# A nanobody against a charged helical face of a protein adenylyltransferase

A helix that mixes charged side chains with small nonpolar ones sets a binder two problems: covering the exposed hydrocarbon, and finding partners for any charges it screens from water. This protein adenylyltransferase presented such a site to a nanobody. All structures and binding effects described here were computed, not measured.

Target: MGFRKYKYNQIHRTSAMNLEELLRSRRAEILAIAEKYGVRNVRIFGSVARGEADDESDVDLLVEPMPGFTLLKSSAMSRELERLLGRRVDVVSERGLRERIRDRVLKEAVPL

Starting nanobody, numbered sequentially along the chain: QVQLQESGGGLVQPGGSLRLSCAASGRVFSNDEMSWFRQAPGKEREFVAVAPLSDGSTFYADSVQGRFTVSRDDAKNTVYLQMNSLKPEDTAVYYCAITYNEPGYPPELYWGQGTQVTVSA

This is the structural model for those sequences.
Amino acid sequence: MGFRKYKYNQIHRTSAMNLEELLRSRRAEILAIAEKYGVRNVRIFGSVARGEADDESDVDLLVEPMPGFTLLKSSAMSRELERLLGRRVDVVSERGLRERIRDRVLKEAVPL
Amino acid sequence: QVQLQESGGGLVQPGGSLRLSCAASGRVFSNDEMSWFRQAPGKEREFVAVAPLSDGSTFYADSVQGRFTVSRDDAKNTVYLQMNSLKPEDTAVYYCAITYNEPGYPPELYWGQGTQVTVSA
Repeated sequence: MGFRKYKYNQIHRTSAMNLEELLRSRRAEILAIAEKYGVRNVRIFGSVARGEADDESDVDLLVEPMPGFTLLKSSAMSRELERLLGRRVDVVSERGLRERIRDRVLKEAVPL
Repeated sequence: QVQLQESGGGLVQPGGSLRLSCAASGRVFSNDEMSWFRQAPGKEREFVAVAPLSDGSTFYADSVQGRFTVSRDDAKNTVYLQMNSLKPEDTAVYYCAITYNEPGYPPELYWGQGTQVTVSA
């Protein structure tokens, strides 16, 4: 198999088809931001994790908070990631998962 | 664990060039990603470039696009950053980073010690 350029650059693909590649290419930057805000174990859930994302989809990240993590830091992290990725980012700690959706989110979450 | 050693920094005039190297030793796997960041005095560390991924793709910060080129020598576990048309704004400590990307596990980021680049008239 040669270079994957042809599948990546096919004319009928949208920018949403590139979201997984965007996250992969920005992995180090996302992890550097996560380190700054005191979280670890960064995972993806929601439509991106299910393979259903489009160009209007949010990026949903599930994180494990370290001591000192606050709602203020969570909001700041989300805004910084939105500037990086050019789309809405929700940062959810494991402690903040609503009981109704917890099992679904934990089952579908994949490593960044 | 892994050790990252940057080299090639120094003092250069505006418009000049430098080539940075980062050699990785110890535990390095084929899926691990190597990247460059930099930190100017009084600023936060910022992304510069990621070395070619397994699919051949590379990415650059907008501020360096067209001036910097990243490359990789897999046999030596070494990445390079060719920096051309240097500007005073490029003055920073340049850090190599490795992202451990083990399938099924959350990725982990590790930093080198950095090498100083100073661009001044």

Initially, nanobody residues Phe37, Leu109 and Trp111 covered the patch formed by target Ala28, Leu31 and Ala32, while nanobody Glu33, Glu44 and Asp55 paired with target Arg27, Lys36 and Arg24, respectively. Each mutant was compared with its parent, the best design up to that point. Below, substitutions refer to the nanobody, and the residues contacted belong to the target.

## E33W+F59Y

Glu33 in CDR1 formed a salt bridge with Arg27, and Phe59 in CDR2 lay against Ser25. Changing them to tryptophan and tyrosine brought a large predicted loss. No reliable pose emerged, possibly because the arginine had lost its counter-charge.

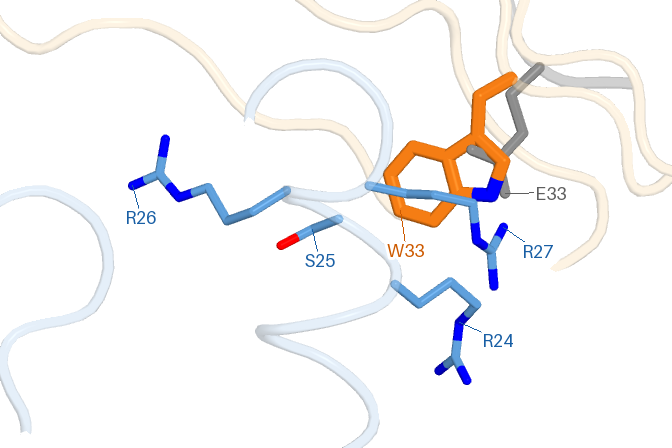
E33W laid onto the parent's pose near Arg24 to Arg27, with the old side chain gray, the new one orange and target residues blue. Here and below, any dashes link polar atoms that lie close in one sampled model; a bond that most other predictions lack is treated as absent in the text.

## S35H+F59S

Ser35, which grazed Ala28, became histidine, and Phe59, resting on Ser25, became serine. The mutant scored far below the parent and could not be placed confidently. Crowding near Ala28 or loss of the aromatic surface could have been responsible.

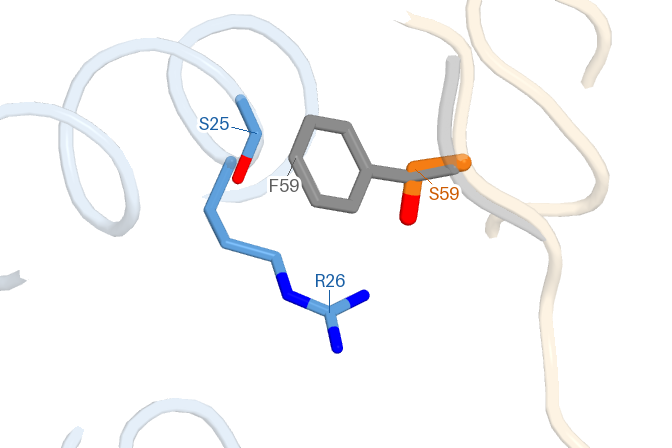
F59S overlaid on the parent's pose beside Ser25 and Arg26.

## E33V+L53W

Valine replaced Glu33, the partner of Arg27, and tryptophan replaced Leu53, which touched Ser25. The pair was expected to hurt badly, and the binding geometry was uncertain. The missing carboxylate was again a suspect, as was the added bulk.

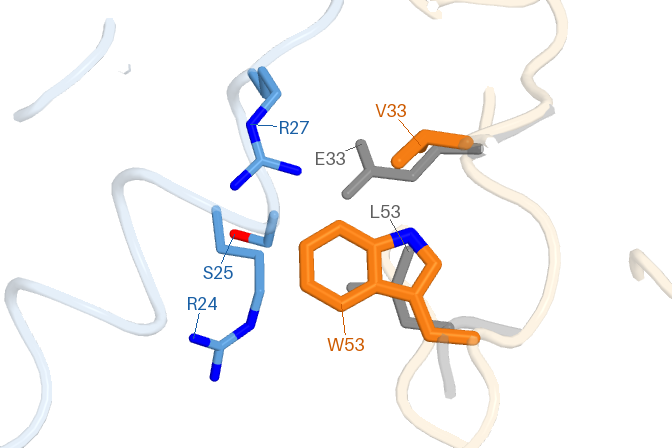
L53W and E33V overlaid on the parent's pose near Arg24, Ser25 and Arg27.

## L53S+P107V

Leu53, against Ser25, was changed to serine, and CDR3 Pro107, against Arg27, Leu31 and Leu112, to valine. The result was a predicted gain, and the mutant became the parent.

Ser53 made no steady contact, and Val107 retained Arg27 and Leu31. The nanobody shifted: Phe59 moved from Ser25 to Arg26, Thr99 reached Leu31, Trp111 left Ala32, and Glu108 formed a salt bridge with Arg40. The benefit may have come from this repositioning.

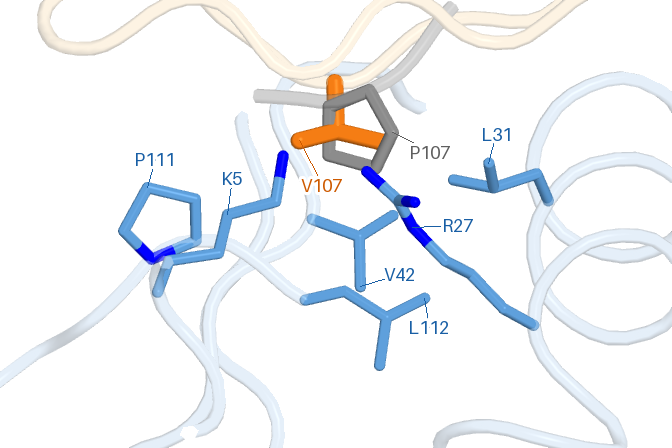
P107V near Arg27, Leu31 and Leu112.

## T58A+F59L

In CDR2, Thr58 had no steady partner and Phe59 packed against Arg26. With alanine and leucine in their places, the mutant scored above the parent and succeeded it.

Ala58 stayed clear of the target, and Leu59 kept the Arg26 contact. Another shift returned Trp111 to Ala32 and drew Val107 away from Leu31. The smaller leucine perhaps let the framework settle onto the helix, although its effect was not isolated.

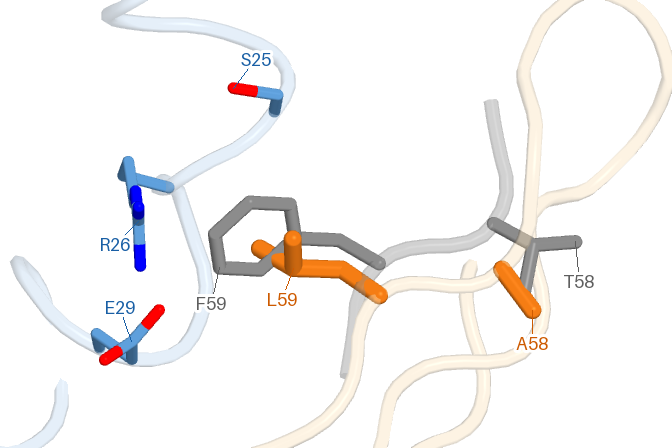
F59L and T58A with Ser25, Arg26 and Glu29.

## T99M+V107I

Both CDR3 residues grew: Thr99, which rested on Arg27, and Val107, which brushed Arg27, Leu31, Pro111 and Leu112. A large predicted loss followed, with no dependable pose. The loop may not have accommodated both enlargements together.

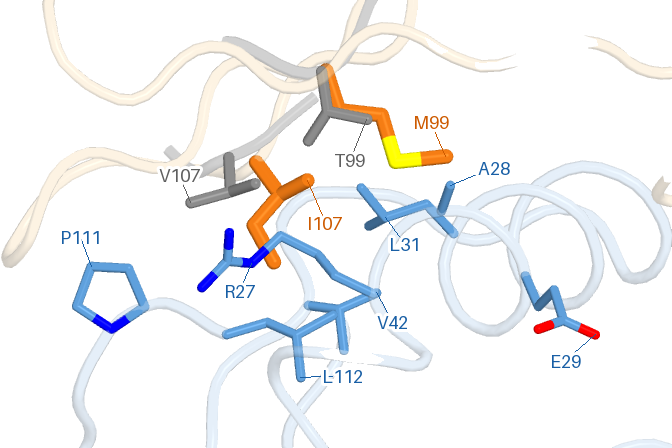
V107I and T99M overlaid on the parent's pose near Arg27, Leu31 and Leu112.

## V28I+L59F

Val28 in CDR1, without a steady contact, became isoleucine, while Leu59, against Arg26, reverted to phenylalanine. This combination scored below the parent.

Ile28 gained no partner. Phe59 covered Ser25 and Arg26, and Val107 regained Leu31, but Thr99 lost Arg27 and Trp111 lost Ala32. This was consistent with a ring at position 59 disturbing packing elsewhere.

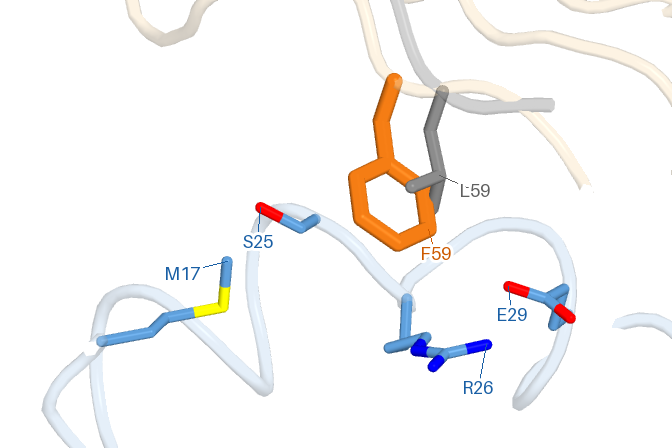
L59F beside Ser25, Arg26 and Glu29.

## P52Y+S57R

Neither Pro52 nor Ser57 in CDR2 touched the target consistently. Substituting tyrosine and arginine was expected to help, and both were carried forward.

Tyr52 packed against Ser25 and hydrogen-bonded to its backbone, while Arg57 found no steady partner. Tyrosine, combining a long reach with a polar tip, was the likelier contributor, though it was not tested alone.

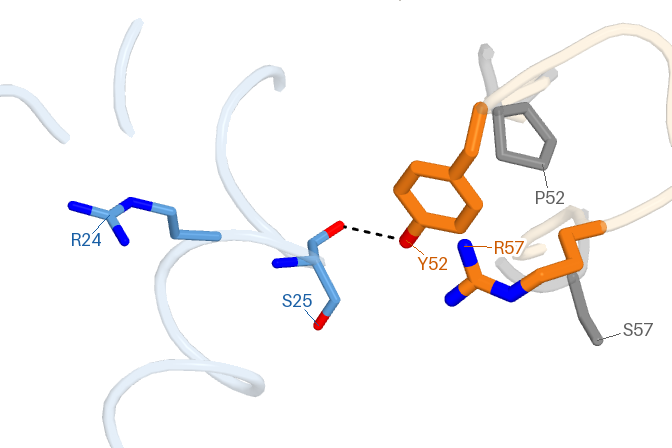
P52Y and S57R near Arg24 and Ser25.

## E108W+L109I

Glu108, paired with Arg40, became tryptophan, and Leu109, covering Ala28, Leu31 and Ala32, became isoleucine. The mutant scored far below the parent, and its pose was unresolved. Besides the loss of charge, branching nearer the backbone at position 109 may have fitted the patch poorly.

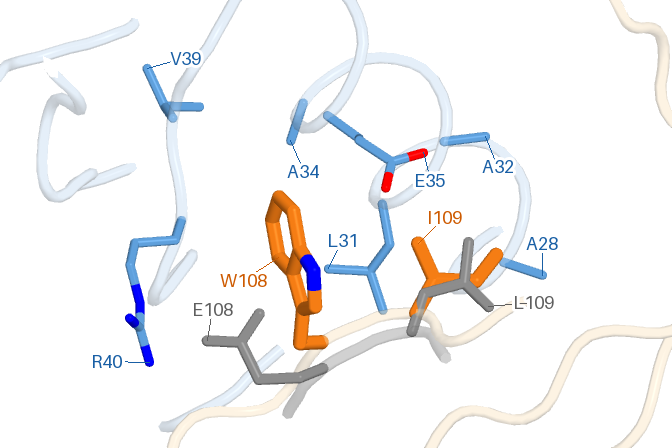
L109I and E108W with Ala28, Leu31, Ala32 and Arg40.

## T99I+E108R

Isoleucine replaced Thr99, which lay on Arg27, and arginine replaced Glu108, the partner of Arg40. The predicted loss was large.

Ile99 packed on Ala28 and Leu31, while Arg108 only grazed Glu35. In a shifted pose, Asn101 reached Leu31 and Asn41, but Glu44 parted from Lys36 and Tyr52 from Ser25. Repulsion between Arg108 and Arg40 plausibly displaced the nanobody.

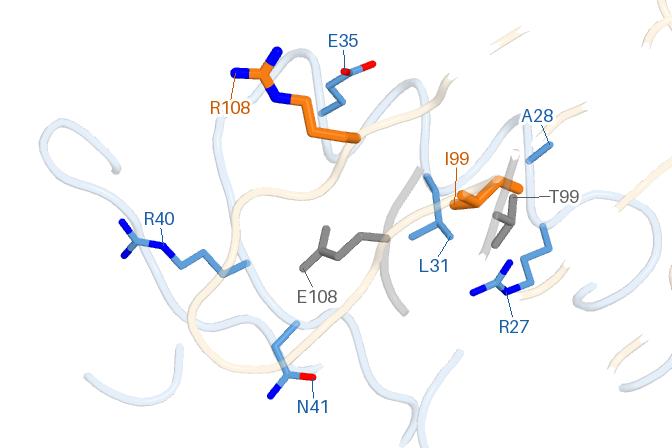
T99I and E108R with Ala28, Leu31, Glu35 and Arg40.

## Y52T+E108Y

Tyr52, bonded to the Ser25 backbone, became threonine, and Glu108, paired with Arg40, became tyrosine. Together they were expected to hurt. Thr52 made no steady contact, probably being too short, and Tyr108 merely skimmed Leu31, so neither polar interaction was replaced.

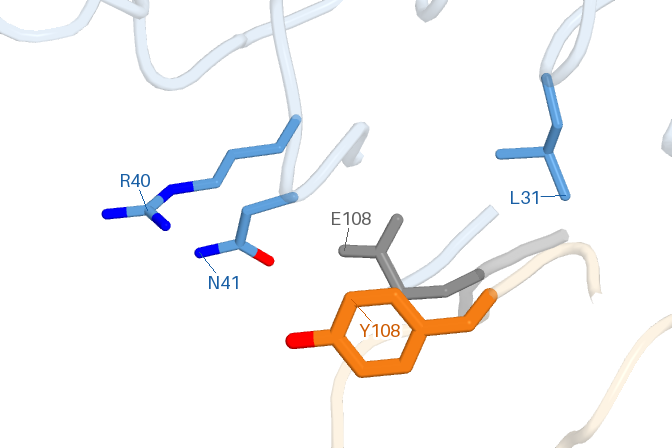
E108Y near Leu31, Arg40 and Asn41.

## V107A+L109E

Val107, against Arg27, was trimmed to alanine, and Leu109, over Ala28, Leu31 and Ala32, became glutamate. The mutant scored far below the parent and lacked a trustworthy pose. A carboxylate on that nonpolar patch would probably shed water without compensation.

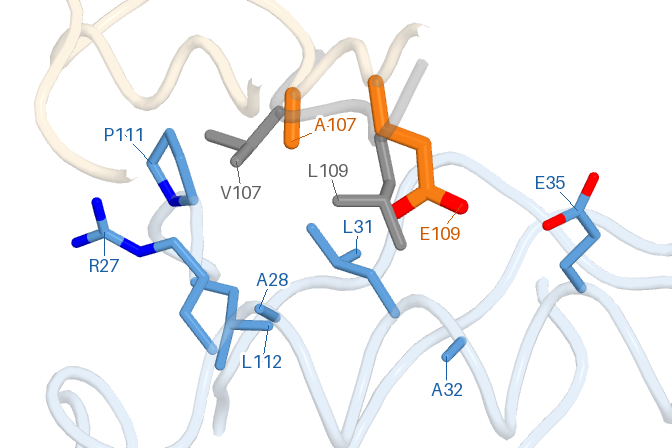
L109E and V107A overlaid on the parent's pose near Arg27, Ala28, Leu31 and Ala32.

## T99I+E108Y

Thr99, on Arg27, again became isoleucine, while Glu108, paired with Arg40, became tyrosine. The mutant scored about level with the parent, which was retained.

Ile99 packed against Arg27 and Leu31, perhaps offsetting the lost salt bridge, and Tyr108 brushed Leu31. T99I+E108R differed only at position 108, so its large predicted loss was attributable to having arginine there instead of tyrosine.

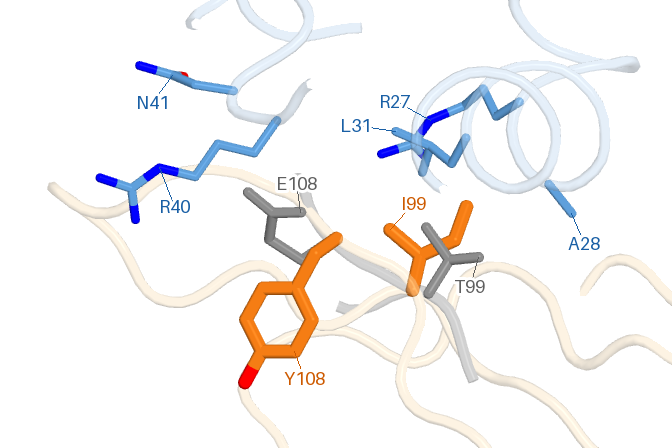
T99I and E108Y with Arg27, Leu31 and Arg40.

## E33I+V107W

Glu33 and Val107 both met Arg27, by charge pairing and packing respectively. Exchanging them for isoleucine and tryptophan produced a large predicted loss.

Ile33 only grazed Ala28. Trp107 spread across Arg27, Ile30, Leu31, Val42 and Leu112, and the Tyr100 backbone hydrogen-bonded to Arg27. However, the pose shifted, separating Phe37 from Ala28, Glu44 from Lys36 and Pro106 from Asn41. The broader local packing apparently could not repay those losses and the missing Arg27 salt bridge.

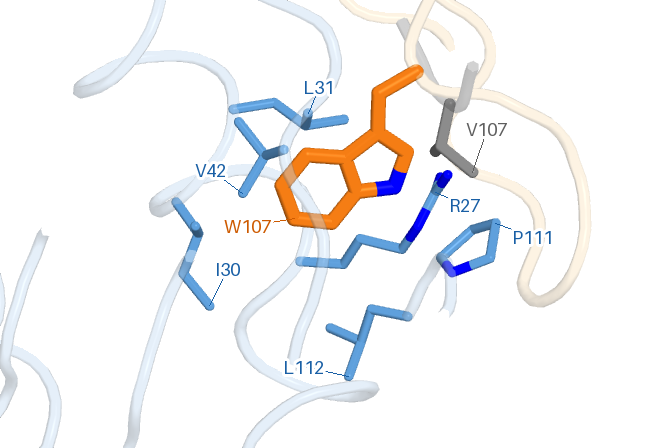
V107W among Arg27, Ile30, Leu31, Val42 and Leu112.

## V50M+L59M

Methionine replaced both Val50, which lacked a steady contact, and Leu59, which lay on Arg26. The pair was expected to hurt considerably. Both methionines reached Ser25 and Met59 kept Arg26, so the contacts did not explain the outcome.

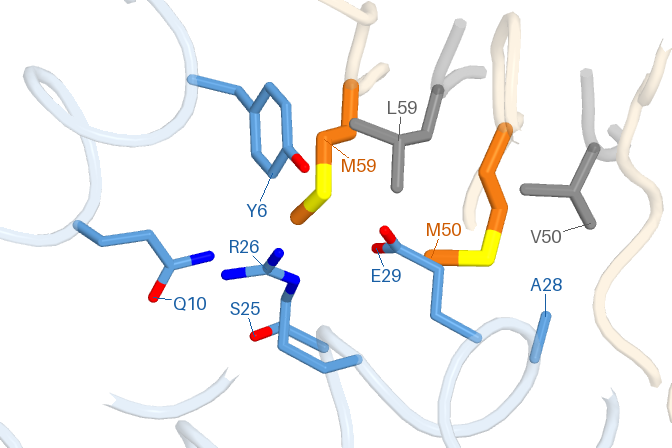
L59M and V50M near Ser25, Arg26 and Glu29.

## Y52N+E108N

Asparagine replaced Tyr52, bonded to the Ser25 backbone, and Glu108, paired with Arg40. The mutant scored below the parent.

Asn52 had no steady partner, and Asn108 just skimmed Leu31. As the pose shifted, Thr99 lost Arg27 and Leu109 lost Ala28. The amide presumably lacked both tyrosine's reach and glutamate's charge.

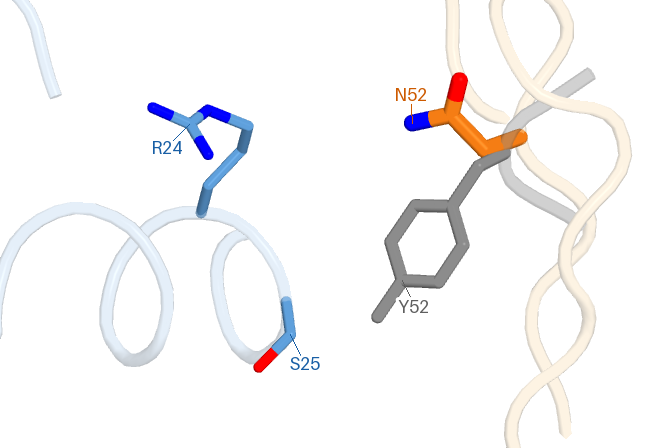
Y52N near Arg24 and Ser25.

## The resulting design

The best design carried P52Y+L53S+S57R+T58A+F59L+P107V. It scored far above the starting nanobody, with a confidently modelled interface.

Final sequence: QVQLQESGGGLVQPGGSLRLSCAASGRVFSNDEMSWFRQAPGKEREFVAVAYSSDGRALYADSVQGRFTVSRDDAKNTVYLQMNSLKPEDTAVYYCAITYNEPGYPVELYWGQGTQVTVSA

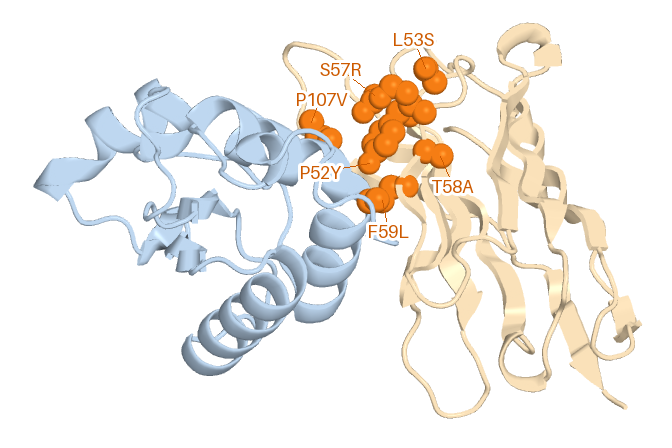
The final complex, with the target pale blue, the nanobody pale orange and the substituted side chains as orange spheres.

## What this target wants

The predictions favored nonpolar cover for target Ala28, Leu31 and Ala32, supplied by nanobody Phe37, Leu109 and Trp111. Around it, nanobody glutamates 33, 44 and 108 paired with target Arg27, Lys36 and Arg40. Every mutant lacking Glu33 showed a large predicted loss, whereas Glu108 could be exchanged for tyrosine when Ile99 was present.

Near the start of the helix, the favored nanobody had a long hydrogen-bonding aromatic at position 52 for target Ser25, and leucine at 59 for target Arg26. Modest side chains at its positions 99 and 107 packed against target Arg27.

Because substitutions came in pairs, most individual preferences remained inferences. The predictions argued against positive charge at nanobody position 108, negative charge at 109, short side chains at 52, and bulk that added local contacts while disrupting those elsewhere.